Q: What chemical problem does this site on an EthD family reductase pose for a nanobody?

A: A helical stretch mixes small alanines and a glycine with leucines, glutamines and a glutamate, while a nearby strand carries leucines and an arginine. A binder has to cover the nonpolar surface while accommodating the polar and charged groups beside it.

Q: Here is the target: MIRITGTYVWREGARFDHETYEREHMALTRELLTPLGLTRLEAERFLHPKGPRAGEPVAATNAYFASLEQAQAALAQAGAQLAAHVAQYTDLQPQLRLSQLTSIA

And here is the starting nanobody: EVQLLESGGGEVQPGGSLRLSCAASGFTGDELAMSWYRQAPGKQREWVSVITDGGSTKYAESVKGRFTISRDNAKNTLYLQMSSLRAEDTAVYYCAKLLRDGGLLSLYWGQGTLVTVKP

This is the structural model for those sequences.
Amino acid sequence: MIRITGTYVWREGARFDHETYEREHMALTRELLTPLGLTRLEAERFLHPKGPRAGEPVAATNAYFASLEQAQAALAQAGAQLAAHVAQYTDLQPQLRLSQLTSIA
Amino acid sequence: EVQLLESGGGEVQPGGSLRLSCAASGFTGDELAMSWYRQAPGKQREWVSVITDGGSTKYAESVKGRFTISRDNAKNTLYLQMSSLRAEDTAVYYCAKLLRDGGLLSLYWGQGTLVTVKP
């Protein structure tokens, strides 16, 4: 199992519209990535009761694929359109990572 | 400094062929994939083809059977062989590189090369 994670890290004075992100960006991500082998999609909202401080994560997208080749091709194919949509909900840039998951329990 | 430099664009008749090149220089880290995109006047940029570091290739339906993507690792160069060209293939073609460095992924773009298929 391969996961692409995009994490948004808070910057002082940043804007992050969680409603648009969870609704519109996740819908677009599902639409573009499902034909490219997406098997699971998650949006994380990090909990900050008193608001986030600079350097703390506020949101993350987790996209799952069966193979490394599918994940790489999906990001190379759909990444530009997904990146263009980011400005609709935030002025942060996501930090993207690629990992392999091993199921333990 | 990192650079992706496309070349090989030009004018061609319908049914003709062109080979685009994209020379990569200055990059550190692991190349995960390279791809071609294109943008026709007044249109959104669209994906054309991808080749991964494992050698797997994929193509947009509109170019399957006519375009071939390939990679020369010794020359650090990406190619797009285009044949049976049509008027609808007229666009600026962009090279893109998906790179992993320090655990983070980045997508880099070239400046583009113009392909014109004359009516």

How should I read the results?

A: Every structure and every change in binding is computed, not measured. Numbering is sequential along each chain, with no antibody scheme. Each trial modifies the incumbent, the best binder design so far, and is compared with it.

Q: What happens with G54Y and S56P in CDR2?

A: The pair underperforms in silico. Gly54 makes a backbone hydrogen bond to target Glu69, whereas Tyr54 lies against target Leu68 and Gln72 without that bond. Pro56, like the serine, only grazes Glu69. Both mutations restrict the backbone, so either could be responsible.

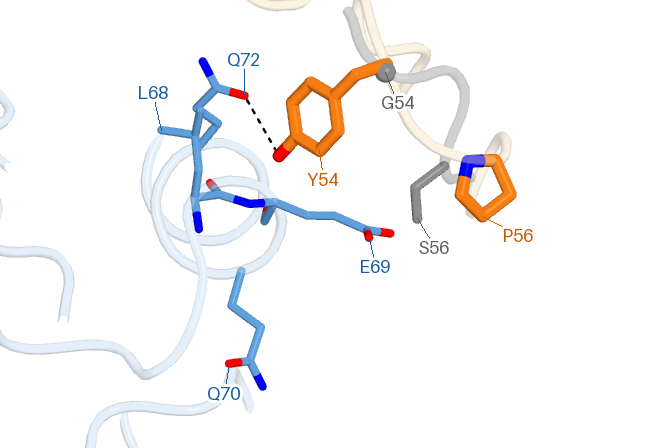
G54Y and S56P near target Leu68, Glu69 and Gln72, with old side chains gray, new ones orange and target residues blue. These views use one predicted model apiece and draw its polar contacts as dashes; the description keeps to bonds found in a majority of the models.

Q: How about A33D in CDR1 with T52Y in CDR2?

A: Predicted binding is much weaker. Ala33 sits just within reach of target Gln72 and Ala76, and Thr52 touches and hydrogen-bonds to target Glu69. The variant has no reliable pose, so trouble from the added charge or bulk is only a guess.

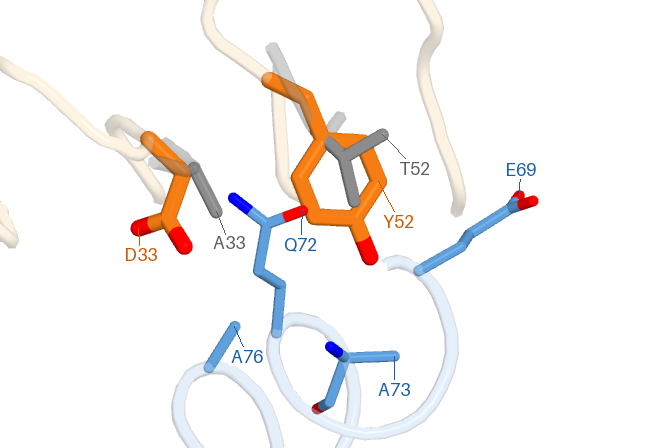
A33D and T52Y with target Glu69, Gln72, Ala73 and Ala76.

Q: What does D53R do in CDR2?

A: It comes out behind in the prediction. Asp53 lies close to the like charge of target Glu69, but Arg53 forms no salt bridge there and merely brushes target Gln72. Reversing a charge apparently does not ensure a useful pairing.

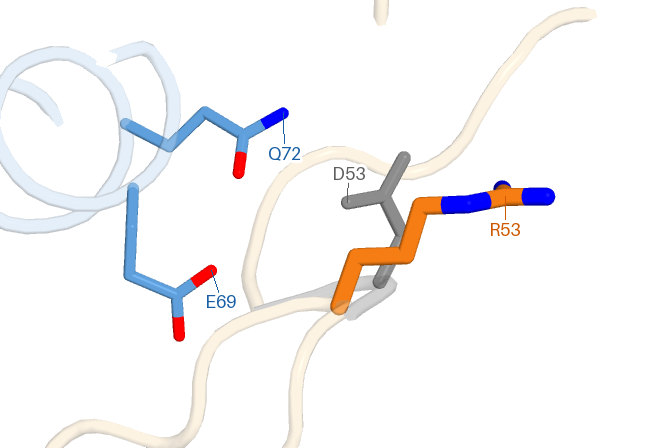
D53R beside target Glu69 and Gln72.

Q: And L32V in CDR1 with L104Y in CDR3?

A: Predicted binding is about the same, so the incumbent stays. Val32 keeps the contact with target Gln72, and Tyr104 reaches target Gln95 as well as Arg97. Gains elsewhere, including a backbone hydrogen bond between binder Gly103 and target Leu98, may be offset by binder Leu105 losing its packing against target Leu96 and Arg97.

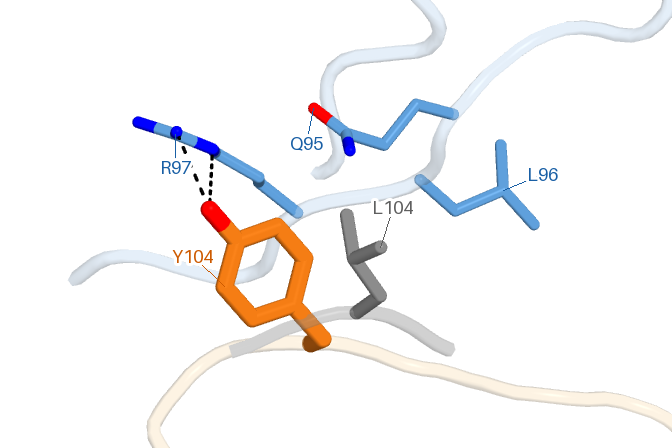
L104Y alongside target Gln95, Leu96 and Arg97.

Q: What comes of L98F and L107K, both in CDR3?

A: Together they are expected to reduce affinity. Binder Phe98 extends the leucine's contact with target Leu75 to Ala76. Position 107, previously without a steady partner, now skims target Gly79 and Ala80. A charge beside that nonpolar patch may cost more than the ring gains, though the effects are not separated.

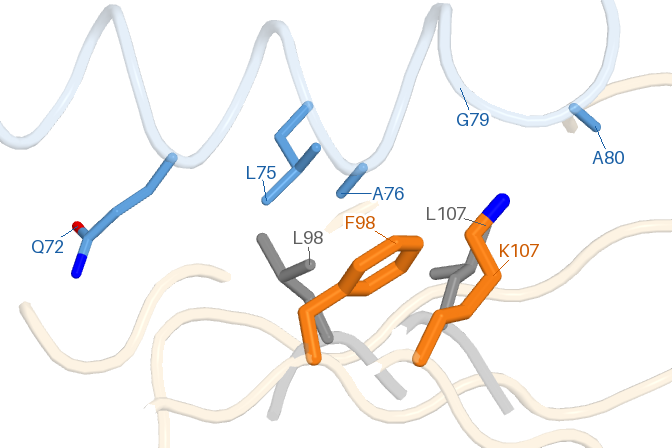
L98F and L107K with target Leu75, Ala76, Gly79 and Ala80.

Q: What about A33S alone?

A: It is predicted to be harmless, with no clear benefit, and is not kept. Serine, like alanine, hardly reaches target Gln72 and Ala76. Binder Leu32, Thr52 and Asp53 gain interactions with Gln72, but these do not translate into an advantage.

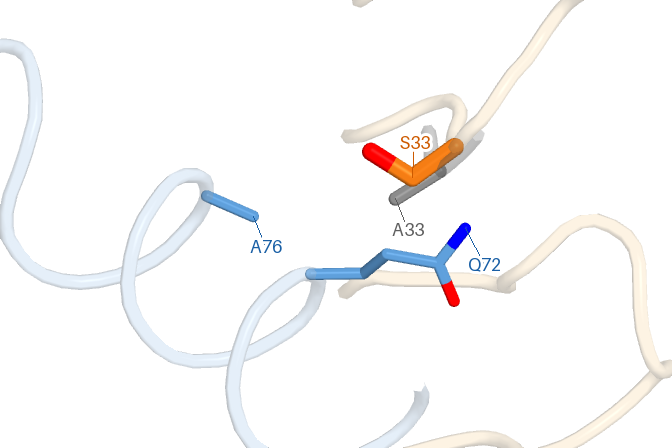
A33S near target Gln72 and Ala76.

Q: What is the effect of L105R in CDR3?

A: It is predicted to be very harmful. Leu105 lies along target Leu96, Arg97 and Leu98, and its backbone hydrogen-bonds to that of Leu96. With arginine, the binder cannot be placed with confidence. A positive charge probably suits neither the target's two leucines nor the arginine between them.

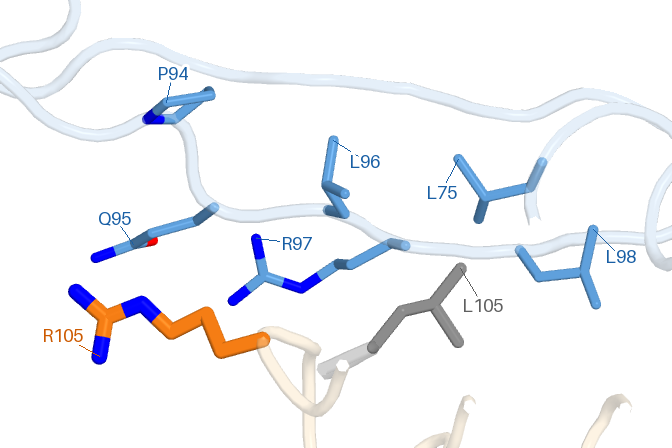
L105R laid onto the earlier design's pose, with target Leu75, Leu96, Arg97 and Leu98.

Q: How do D53E and K58R fare in CDR2?

A: They outperform the incumbent in silico, and both are carried forward. Lys58 only grazes target Ala73, while Arg58 rests against it and forms a salt bridge with target Glu69. Glu53 lightly touches target Leu68 and Gln72, without the aspartate's close approach to Glu69. Added attraction and relieved repulsion could both contribute.

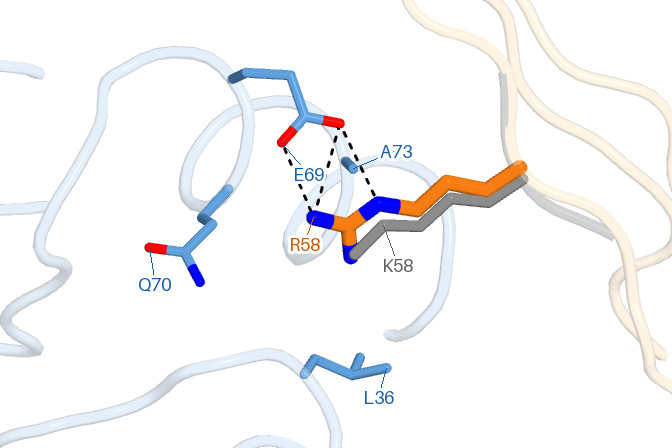
K58R with target Leu36, Glu69, Gln70 and Ala73.

Q: What do V50R and T52N do in the same loop?

A: They come out far behind in the prediction. Arg50 keeps the valine's contact with target Ala76 and adds packing and a hydrogen bond to target Gln77. However, Thr52 rests on target Ala73 in the incumbent, whereas Asn52 has no stable partner, and binder Arg58 loses Ala73 too. That lost cover, or a partly buried charge at position 50, may outweigh new hydrogen bonds from binder Ser35 and Tyr37 to the target's backbone.

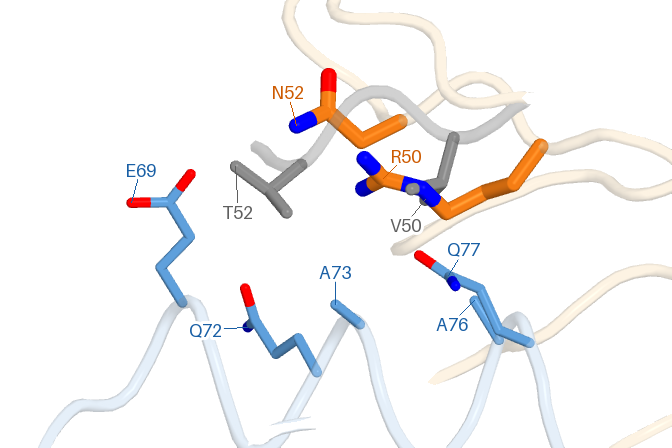
V50R and T52N with target Glu69, Ala73, Ala76 and Gln77.

Q: And G54D?

A: Predicted binding is stronger, and the mutation joins the incumbent. Gly54 has no steady contact by this stage, and Asp54 only skims target Glu69, a like charge, so its own contacts do not explain the result. Binder Thr52 and Glu53 both gain packing against target Gln72, which suggests an indirect effect on how the loop sits.

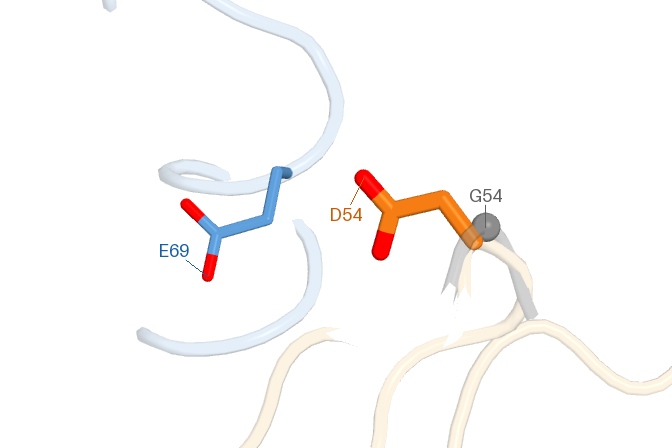
G54D beside target Glu69.

Q: What happens with S56T and R58Q in CDR2?

A: The pair is expected to reduce affinity sharply. Thr56 loses the serine's contact with target Glu69. Gln58 hydrogen-bonds to target Gln77, but gives up the salt bridge to Glu69 and the packing against Ala73. Binder Thr52 and Glu53 also lose contacts. The missing charge pair is a plausible cause, though the threonine may share the blame.

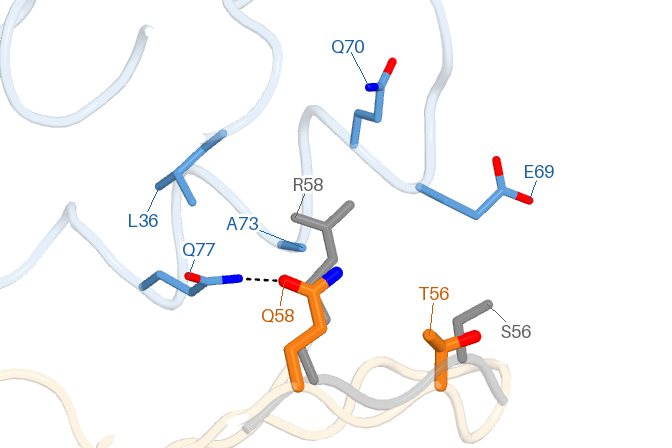
S56T and R58Q with target Glu69, Ala73 and Gln77.

Q: How does T52N do by itself?

A: It underperforms by a wide margin in silico. Thr52 now nestles against target Glu69, Gln72 and Ala73, and the asparagine variant yields no trustworthy pose. Threonine's compact, branched shape probably fits this helix face better than a polar amide. This mutation may therefore account for much of the loss when it is paired with V50R.

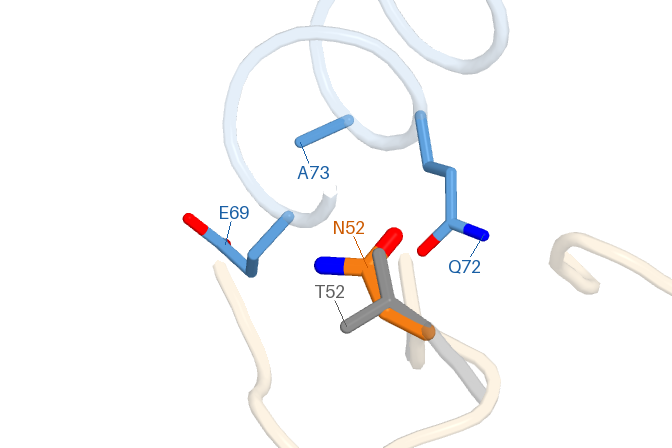
T52N laid onto the earlier design's pose, with target Glu69, Gln72 and Ala73.

Q: What about G29L in CDR1 with E53Y in CDR2?

A: Predicted binding is weaker. Position 29 has no lasting contact with either residue. Glu53 touches and hydrogen-bonds to target Gln72, while Tyr53 spreads over target Leu68, Glu69 and Gln72 and bonds to Gln72 through its backbone. Binder Ala33 and Val50 gain contacts, and framework Tyr37 loses its hydrogen bond to the backbone of target Gln77. These changes do not clearly explain the decline.

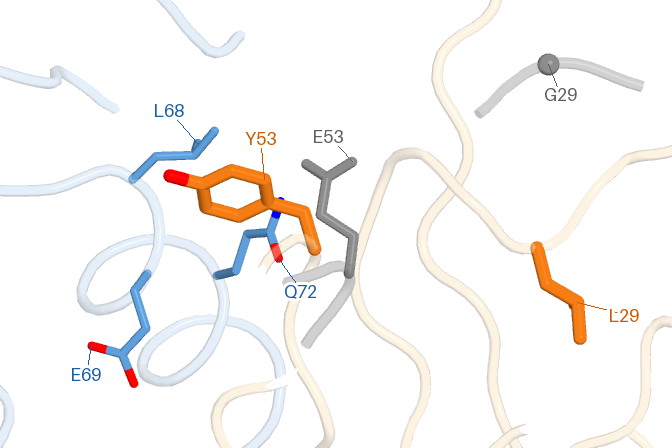
G29L and E53Y, shown with target Leu68, Glu69 and Gln72.

Q: What comes of A33S together with L98W?

A: They are expected to enhance affinity, and both are kept. Binder Leu98 rests only on target Leu75, whereas Trp98 covers target Leu75, Ala76, Gly79 and Leu96 and hydrogen-bonds to the backbone of Leu75. Ser33 stays at the fringe of target Gln72 and Ala76. Binder Tyr37 loses its bond to target Gln77, and Glu53 its packing against Gln72. Since A33S alone is neutral in an earlier design, the likelier source of the gain is the indole, which spans helix and strand and offers a hydrogen-bond donor.

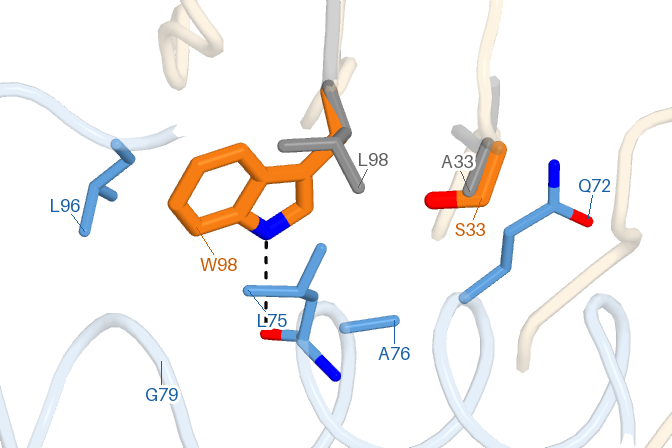
A33S and L98W with target Gln72, Leu75, Ala76, Gly79 and Leu96.

Q: How do L105W and L107D fare in CDR3?

A: They are predicted to be severely harmful. Leu105 holds the target strand from Leu96 to Leu98, and Leu107 now rests on target Ala80. No dependable pose emerges for the variant. Tryptophan may be too large for the space, or aspartate too polar for the alanine's surroundings.

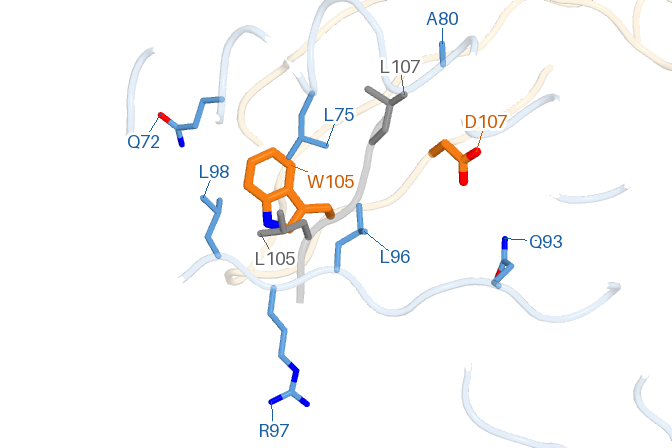
L105W and L107D with target Leu75, Ala80, Leu96, Arg97 and Leu98.

Q: And E53L with L104F?

A: This variant falls far behind in the prediction. Leu53 only brushes target Gln72 and lacks the glutamate's hydrogen bond to it, and binder Leu32 loses its packing there too. Phe104 meets target Gln95 and Arg97 just as the leucine does. The losses around Gln72 are the more visible explanation, although neither mutation is isolated.

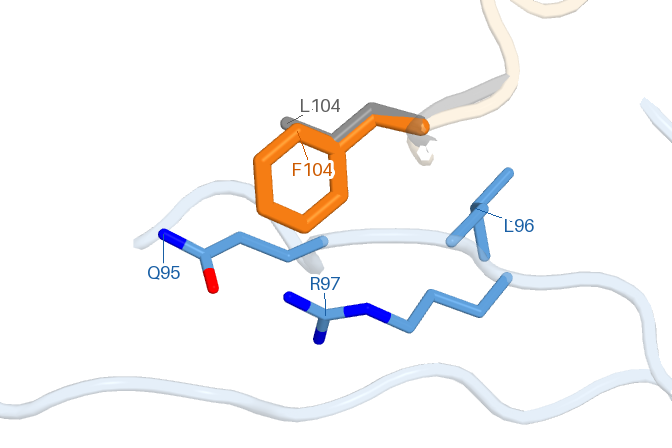
L104F alongside target Gln95, Leu96 and Arg97.

Q: What is the effect of R58Y and W98T?

A: Predicted binding is far weaker. Arg58 supplies the salt bridge to target Glu69, and binder Trp98 the broad contact around target Leu75. The variant's pose is too uncertain to read, but tyrosine lacks the charge and threonine the reach, so both changes could matter.

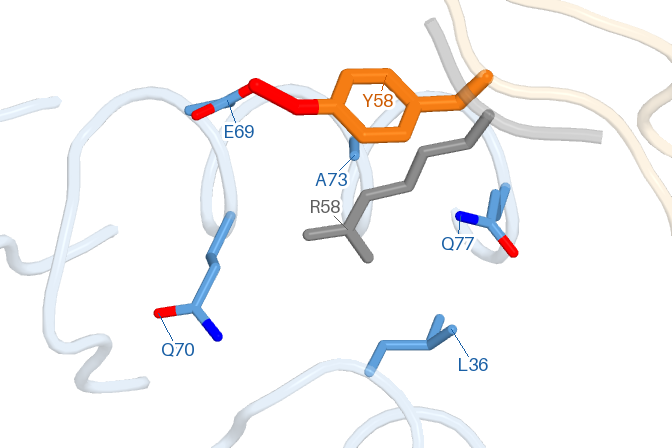
R58Y with target Glu69, Gln70, Ala73 and Gln77.

Q: What about S35I in CDR1 with L105M in CDR3?

A: The pair underperforms in silico. Ile35 presses on target Ala76, which the serine hardly reaches, and Met105 keeps the leucine's strand contacts and backbone hydrogen bond. Binder Ser33, Trp47 and Val50 gain contacts, but Leu32 and Thr52 lose packing, and Trp98 loses its hydrogen bond to target Leu75. Either new side chain may be nudging its neighbours out of place.

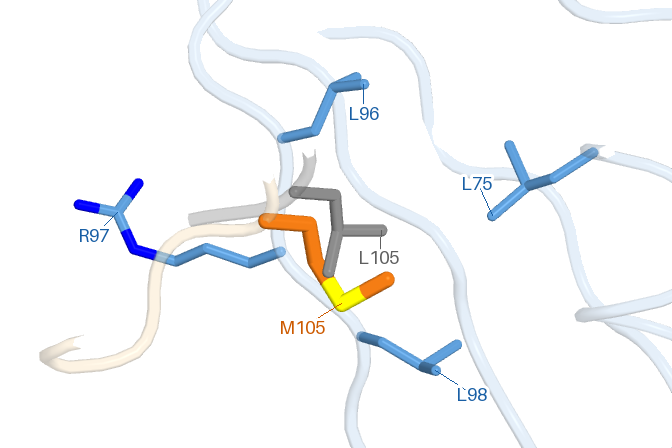
L105M with target Leu75, Leu96, Arg97 and Leu98.

Q: Which design is best overall?

A: It is the one carrying A33S, D53E, G54D, K58R and L98W. Its predicted binding is far stronger than that of the starting nanobody, and its interface is modelled with confidence.

Its sequence is: EVQLLESGGGEVQPGGSLRLSCAASGFTGDELSMSWYRQAPGKQREWVSVITEDGSTRYAESVKGRFTISRDNAKNTLYLQMSSLRAEDTAVYYCAKWLRDGGLLSLYWGQGTLVTVKP

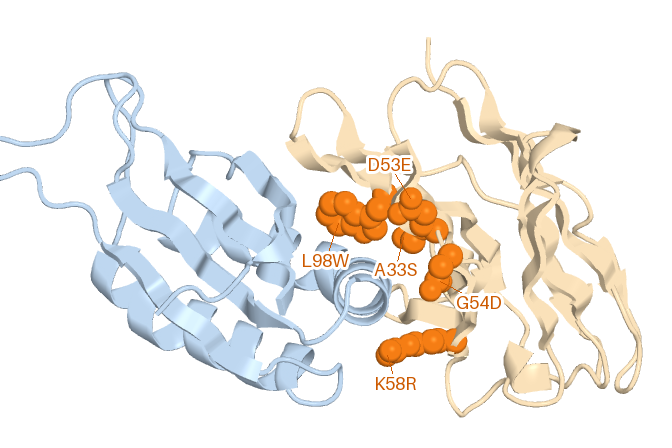
The whole final complex, with the target pale blue, the binder pale orange and the side chains that differ from the start as orange spheres.

Q: What does this target want from a binder?

A: At the polar end of the helix, the predictions favor arginine at binder position 58 to pair with target Glu69, glutamate at 53 to hydrogen-bond with target Gln72, and a compact threonine at 52 against both and Ala73. Aspartate at 54 seems to help indirectly.

On the nonpolar surface, they favor tryptophan at binder position 98, reaching from target Leu75 to Leu96, and leucine at 105, lying along the strand with a backbone hydrogen bond. Binder Tyr37, Trp47, Val50, Leu107 and Trp109 complete the cover of target Ala76, Gln77 and Ala80.

The predictions disfavor asparagine at 52 and arginine at 53 or 105. With less certainty, because the mutations come in pairs, they also argue against a charge at 107 and against replacing Arg58 or Trp98. Extra contacts alone do not ensure stronger predicted binding, especially when established ones are lost in exchange.